A methionine just past the end of an exposed β-strand marked this site on the target, a transporter substrate-binding domain-containing protein from Alteromonas. The starting design was a 71-residue minibinder that laid one of its own strands alongside it.

Target sequence: MLSLLSDETVEYQLAYMPRKRINKLLENNDLQGVVIGVSPHWFSDGDKTKYLWSIPFIEDKDEIVSNADTPFEFQVDELSDKAMAGVRGLFYVGLNNAIEDGQLKRFDTESEEQIIDMIEHQRVNFGVVSKSTLAYLYDKNDYIKSIHISKVPHEEYFRHMLVPRHLSRTESHLNQRLQSELNTPEWRTMLRRYGVDFIEIDGGNPEIQ

Starting binder: PDLYLYDADTGELTRLKRPIGEELIFPFYMNQLSVLFPIPKDEPDDYVYVLVVYRDEDGDPVGSLKRVKVN

This is the structural model for those sequences.
Amino acid sequence: MLSLLSDETVEYQLAYMPRKRINKLLENNDLQGVVIGVSPHWFSDGDKTKYLWSIPFIEDKDEIVSNADTPFEFQVDELSDKAMAGVRGLFYVGLNNAIEDGQLKRFDTESEEQIIDMIEHQRVNFGVVSKSTLAYLYDKNDYIKSIHISKVPHEEYFRHMLVPRHLSRTESHLNQRLQSELNTPEWRTMLRRYGVDFIEIDGGNPEIQ
Amino acid sequence: PDLYLYDADTGELTRLKRPIGEELIFPFYMNQLSVLFPIPKDEPDDYVYVLVVYRDEDGDPVGSLKRVKVN
């Protein structure tokens, strides 16, 4: 990906950061880079007024997963007396009210990989894991035969690049690079490592309300 | 041009590298997000980019990207 987005004028370099660090940098207008593969809703920017957003480049979803021996099918009215695993610090739309009301118990993990471990050991009724994480773990390890995936996912979304407003030239460059690369065989080969194929979409989906 | 991470609380300086064997662009594990830093290619070769990080008075992580001349 970095080589496909870079050109003769700009080289993109990757770093990983905790969400809390990114939030603080964004609040202070100090982030001199872009956040890849995120949804506007996750940053409380569904109307796209706080930040600039690239065209979408991946379709993904958060799956509701459970142990195959004790399968859980997601329904909002069946959350009482259940336990879930989630990644520490992440907000799960539609689940937080049940957690705050004491109907749904939440156990925090440091990664989605740890959520799978909790599910395999039946320590929770379900967990939230992205489709791309499940596909990556299946390709790398053969764990997935022990889990059940609910027919109704937790959330469906497109992944964008979040660009701070002071980096509008970077947003323009990224959109140009994405538009030229999204349909190429090289791009699709890269995406297969995450178990997803890019769906060809002109300019992305309508805003989700 | 190289990108470095400087932890101002510990004094540790680390050169940031691509992951071994692949480029991971999704924050789907380890509770982390992927950040791309645009590094201009037309700059002189005697400087580097440094991401300076520390915790503020409230214990929150703070950082900024600095352009640093290397002697």

All structures and effects on binding here came from a prediction model, and none was measured at the bench. Each mutation was made in the binder, on the current lead.

### Round 1: Ile39Val

Binder Ile39 shared a backbone hydrogen bond with target Glu11 and rested against Gln13. With Ile39Val, predicted binding went down. The variant could not be placed reliably, but valine's missing carbon may have cost some packing.

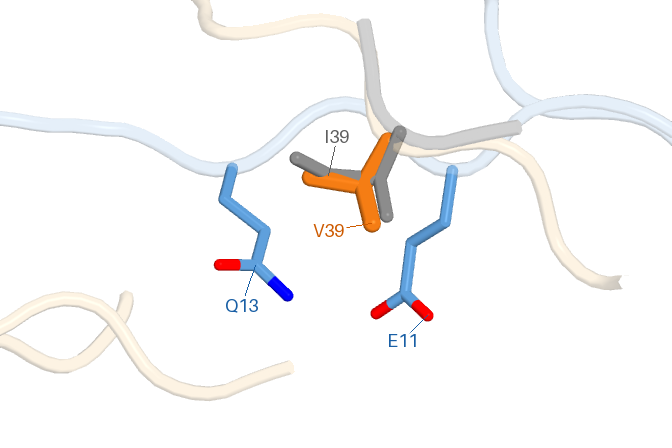
Ile39Val beside target Glu11 and Gln13, with the old side chain gray, the new one orange and target residues blue. Throughout, dashed lines are the polar contacts of just the one model drawn; the text counts only contacts that most of the models share.

### Round 2: Lys41Ile

Binder Lys41 lay along target Glu8 to Glu11, hydrogen bonding to the backbones of Asp7 and Thr9. The Lys41Ile variant was predicted to be about as good a binder as the current lead, and was not kept. Isoleucine lost the Asp7 bond but retained the packing and the Thr9 backbone bond, so the charge seemed dispensable.

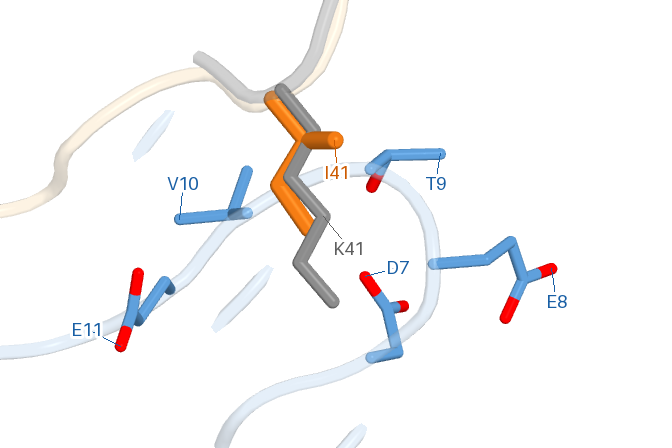
Lys41Ile along target Asp7 to Glu11.

### Round 3: Leu65Thr

Leu65Thr shortened a binder side chain that leaned on target Gln32. This binder was expected to bind more weakly than the current lead. No dependable complex emerged; perhaps threonine offered too little nonpolar surface.

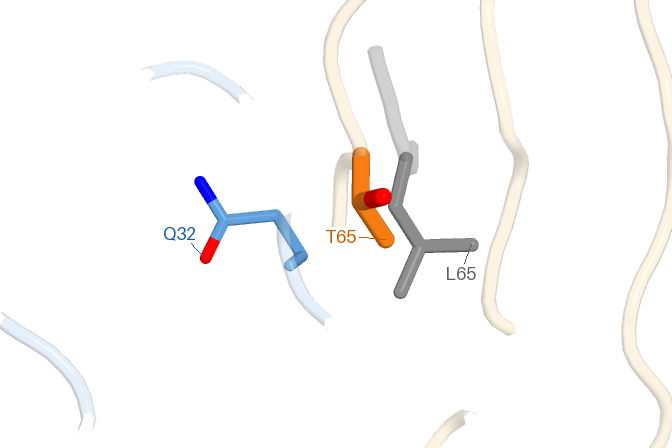
Leu65Thr near target Gln32.

### Round 4: Val35Ala

Binder Val35 paired its backbone with target Ala15 and nestled among Met17, Ile22 and Gly33. Computed binding fell with Val35Ala. The binding geometry was uncertain, though alanine probably left this hydrophobic pocket underfilled.

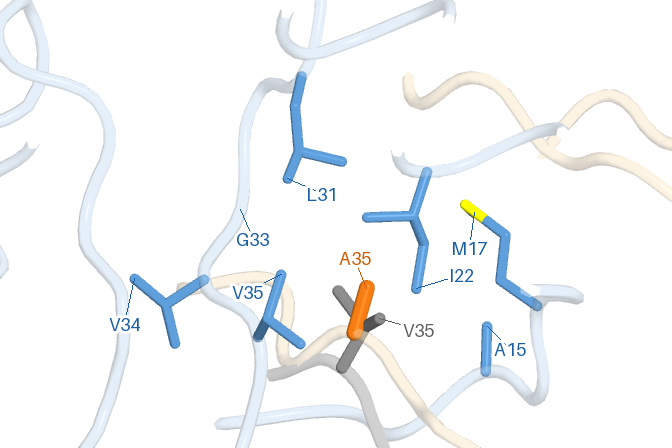
Val35Ala among target residues including Ala15, Met17, Ile22 and Gly33.

### Round 5: Leu65Gln

Leu65Gln put an amide in place of the binder leucine touching target Gln32. The variant was modelled as a worse binder than the current lead, with no trustworthy pose. Both polar replacements had lost ground, suggesting that leucine's hydrophobicity helped either the contact or the binder's own fold.

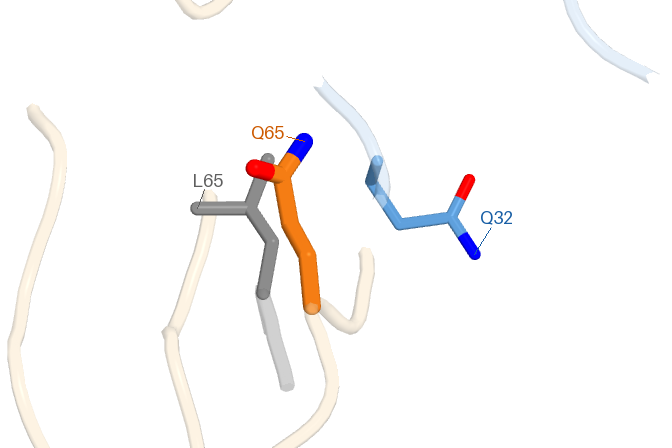
Leu65Gln near target Gln32.

### Round 6: Val35Ile

Val35Ile added a carbon to the binder valine facing target Met17, Ile22 and Gly33. This binder was predicted to bind more strongly and became the current lead. Isoleucine preserved those contacts and the Ala15 backbone bond, and also reached the target's own Val35. Better pocket filling would explain the order of isoleucine over valine over alanine.

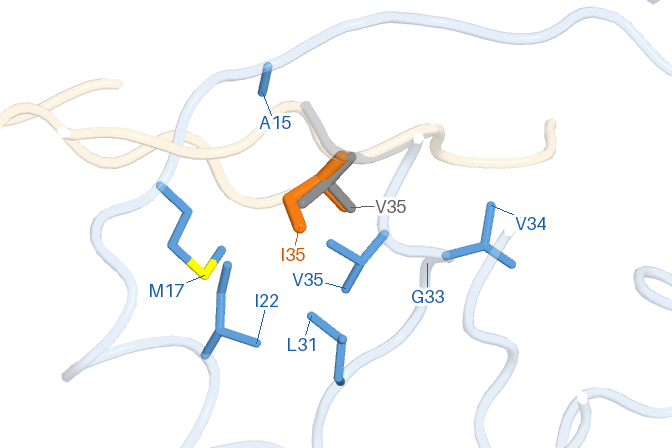
Val35Ile among target residues including Met17, Ile22, Gly33 and Val35.

### Round 7: Pro61Ile

In the current lead, binder Pro61 only grazed target Tyr16, Met17 and Pro18. With Pro61Ile, modelled binding dropped. Isoleucine was just as peripheral, so local contacts did not explain the result. Farther away, binder Leu24 lost its hydrogen bond to target Tyr16 and its contact with Tyr136.

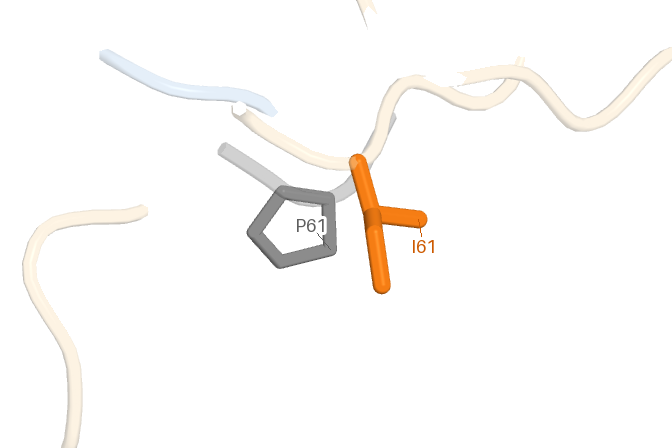
Pro61Ile, with no target residue near enough to draw.

### Round 8: Ile39Leu

Ile39Leu swapped in an isomer where the binder met target Glu11 and Gln13. The variant was a far worse predicted binder than the current lead, and its placement was unresolved. Together with the valine result, this suggested that both isoleucine's size and its strand-favoring β-branch mattered.

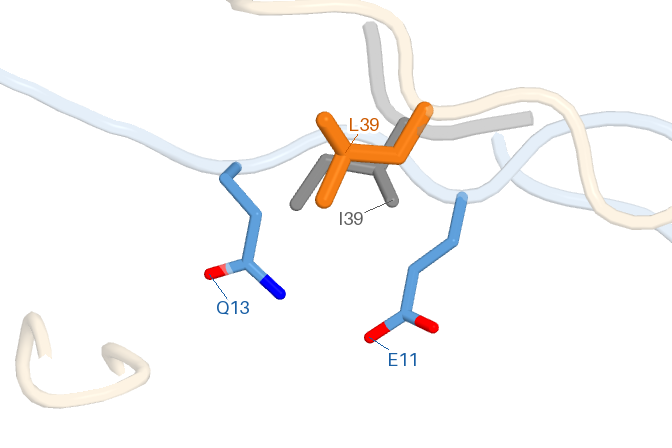
Ile39Leu beside target Glu11 and Gln13.

### Round 9: Arg18Asn

Arg18Asn replaced a binder loop arginine that formed a salt bridge with target Glu11. This binder was computed to bind far more weakly than the current lead. Asparagine made no consistent target contact, probably being too short to reach the glutamate, and it had no charge to attract it.

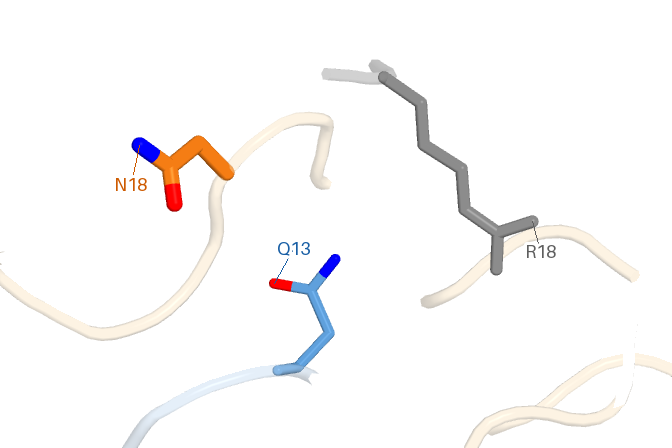
Arg18Asn near target Gln13, with the old binder superimposed on the new pose.

### Round 10: Ile20His

Binder Ile20, in a loop, sat against target Gln13. Predicted binding went down sharply with Ile20His. There was no reliable structure to inspect, but a flat, polar ring may have fitted poorly where an aliphatic chain had been.

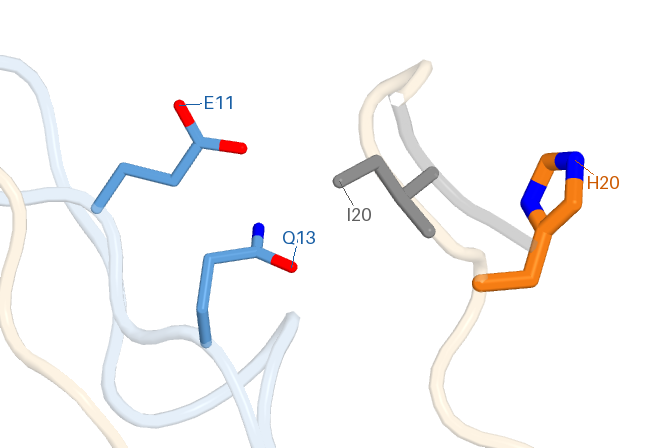
Ile20His near target Glu11 and Gln13, with the variant overlaid on the earlier design's pose.

### Round 11: Leu36His

Binder Leu36 touched target Tyr12, Val34, Ile36 and Met161, and bonded to the Val34 backbone. The Leu36His variant was expected to be a much worse binder than the current lead. The model settled on no clear arrangement. Burying histidine's polar nitrogens among such hydrophobic neighbors was likely costly.

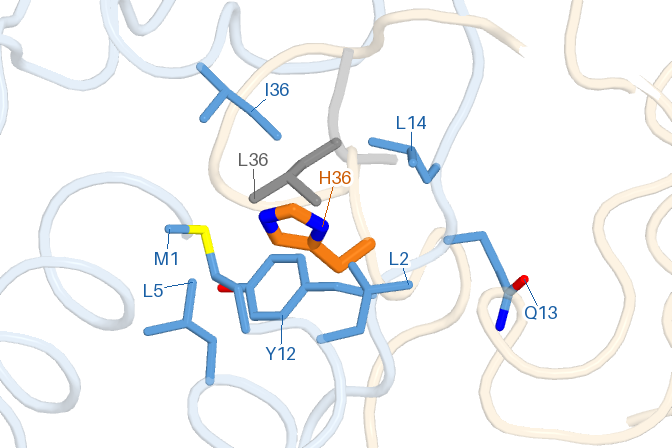
Leu36His overlaid on the earlier design's pose, near target residues including Leu2, Tyr12, Leu14 and Ile36.

### Round 12: Asp58Glu

Asp58Glu lengthened a binder loop residue that had no lasting target contact. This binder was modelled to bind about as strongly as the current lead, which stayed in place. Glutamate merely brushed target Lys20, apparently too little to matter.

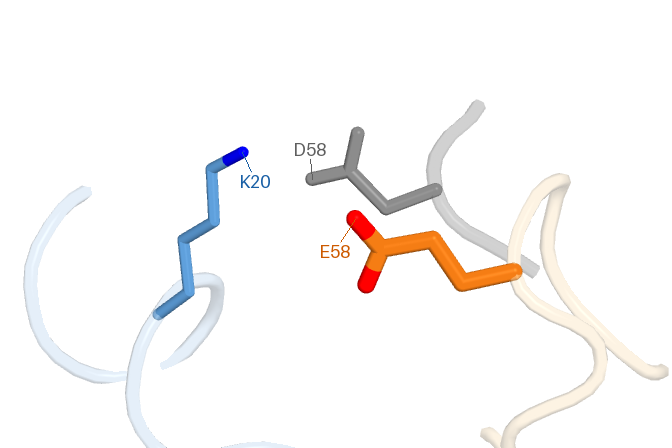
Asp58Glu near target Lys20.

### Round 13: Pro38Leu

Binder Pro38 was tucked against target Tyr12 and Thr170. With Pro38Leu, computed binding fell steeply, and the complex was poorly defined. Leucine may have been too bulky, or the strand may have relied on proline's constrained backbone.

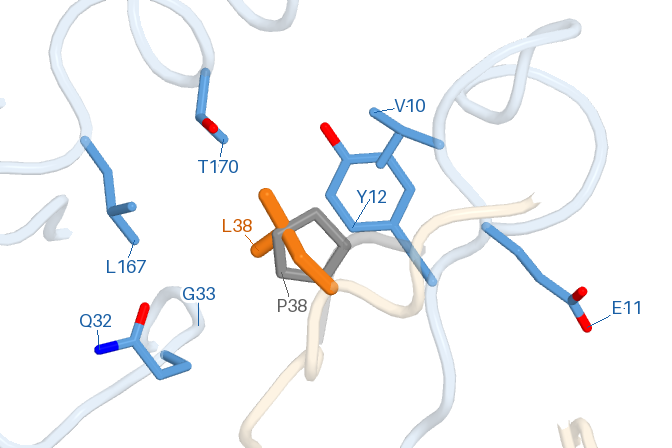
Pro38Leu among target residues including Tyr12, Leu167 and Thr170.

### Round 14: Phe37Tyr

Binder Phe37 made a backbone bond with target Gln13 and covered Ala15, Gln32 and Gly33. The Phe37Tyr variant was a better predicted binder and took over as the current lead, carrying Val35Ile along. Tyrosine had the same partners, so the contacts did not explain the gain. Its hydroxyl possibly suited the partly polar surroundings.

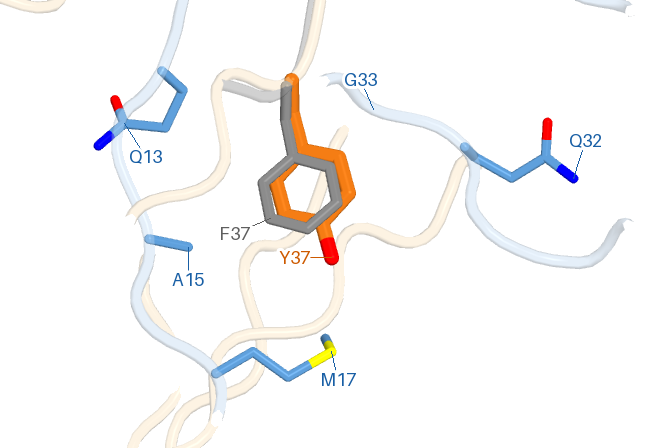
Phe37Tyr with target Gln13, Ala15, Met17, Gln32 and Gly33.

### Round 15: Ser64Glu

Ser64Glu changed a binder strand residue that had no regular partner on the target. This binder was predicted to bind far more strongly and became the current lead. Glutamate lay against target Met17 and formed a salt bridge with Arg21 on the adjoining helix. Its length and charge probably engaged a basic patch that serine could not reach.

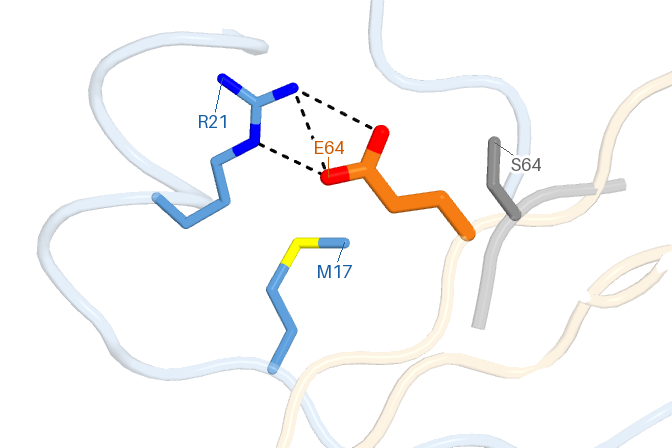
Ser64Glu beside target Met17 and Arg21.

### What the predictions favored

The best design combined Val35Ile, Phe37Tyr and Ser64Glu. It ranked far above the start in predicted binding, with a confidently modelled interface.

Final binder: PDLYLYDADTGELTRLKRPIGEELIFPFYMNQLSILYPIPKDEPDDYVYVLVVYRDEDGDPVGELKRVKVN

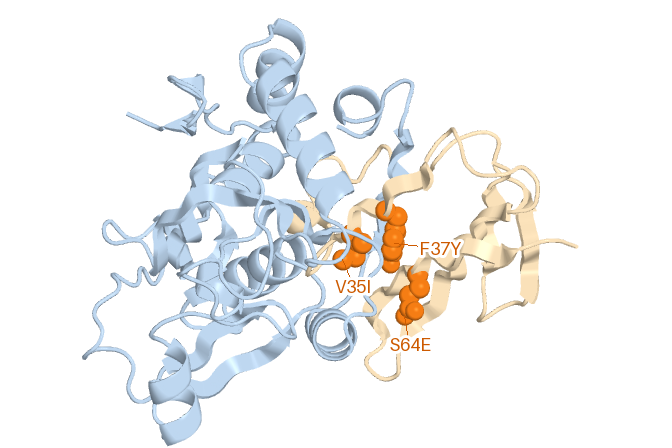
The whole final complex, with the target pale blue, the binder pale orange and side chains that differ from the start as orange spheres.

The predictions favored a binder strand, residues 34 to 39, hydrogen bonded to target Glu11, Gln13 and Ala15 on one side and Val34 and Ile36 on the other. Along that strand they preferred isoleucine at 35 to fill the pocket by target Met17, hydrophobic leucine at 36, tyrosine at 37, proline at 38 and isoleucine at 39.

Around it, they favored long, complementary charges, with binder Arg18 facing target Glu11 and binder Glu64 facing target Arg21, plus nonpolar side chains at binder positions 20 and 65. Support for Arg18 and Leu65 came from their replacements, since neither was among the final model's contacts.

Binder positions 41 and 58 each tolerated the one mutation tried. The changes to avoid, by these predictions, were shrinking 35, putting polar residues at 20, 36 or 65, removing the arginine at 18, replacing the prolines at 38 or 61 with bulkier aliphatics, and making even conservative swaps at 39.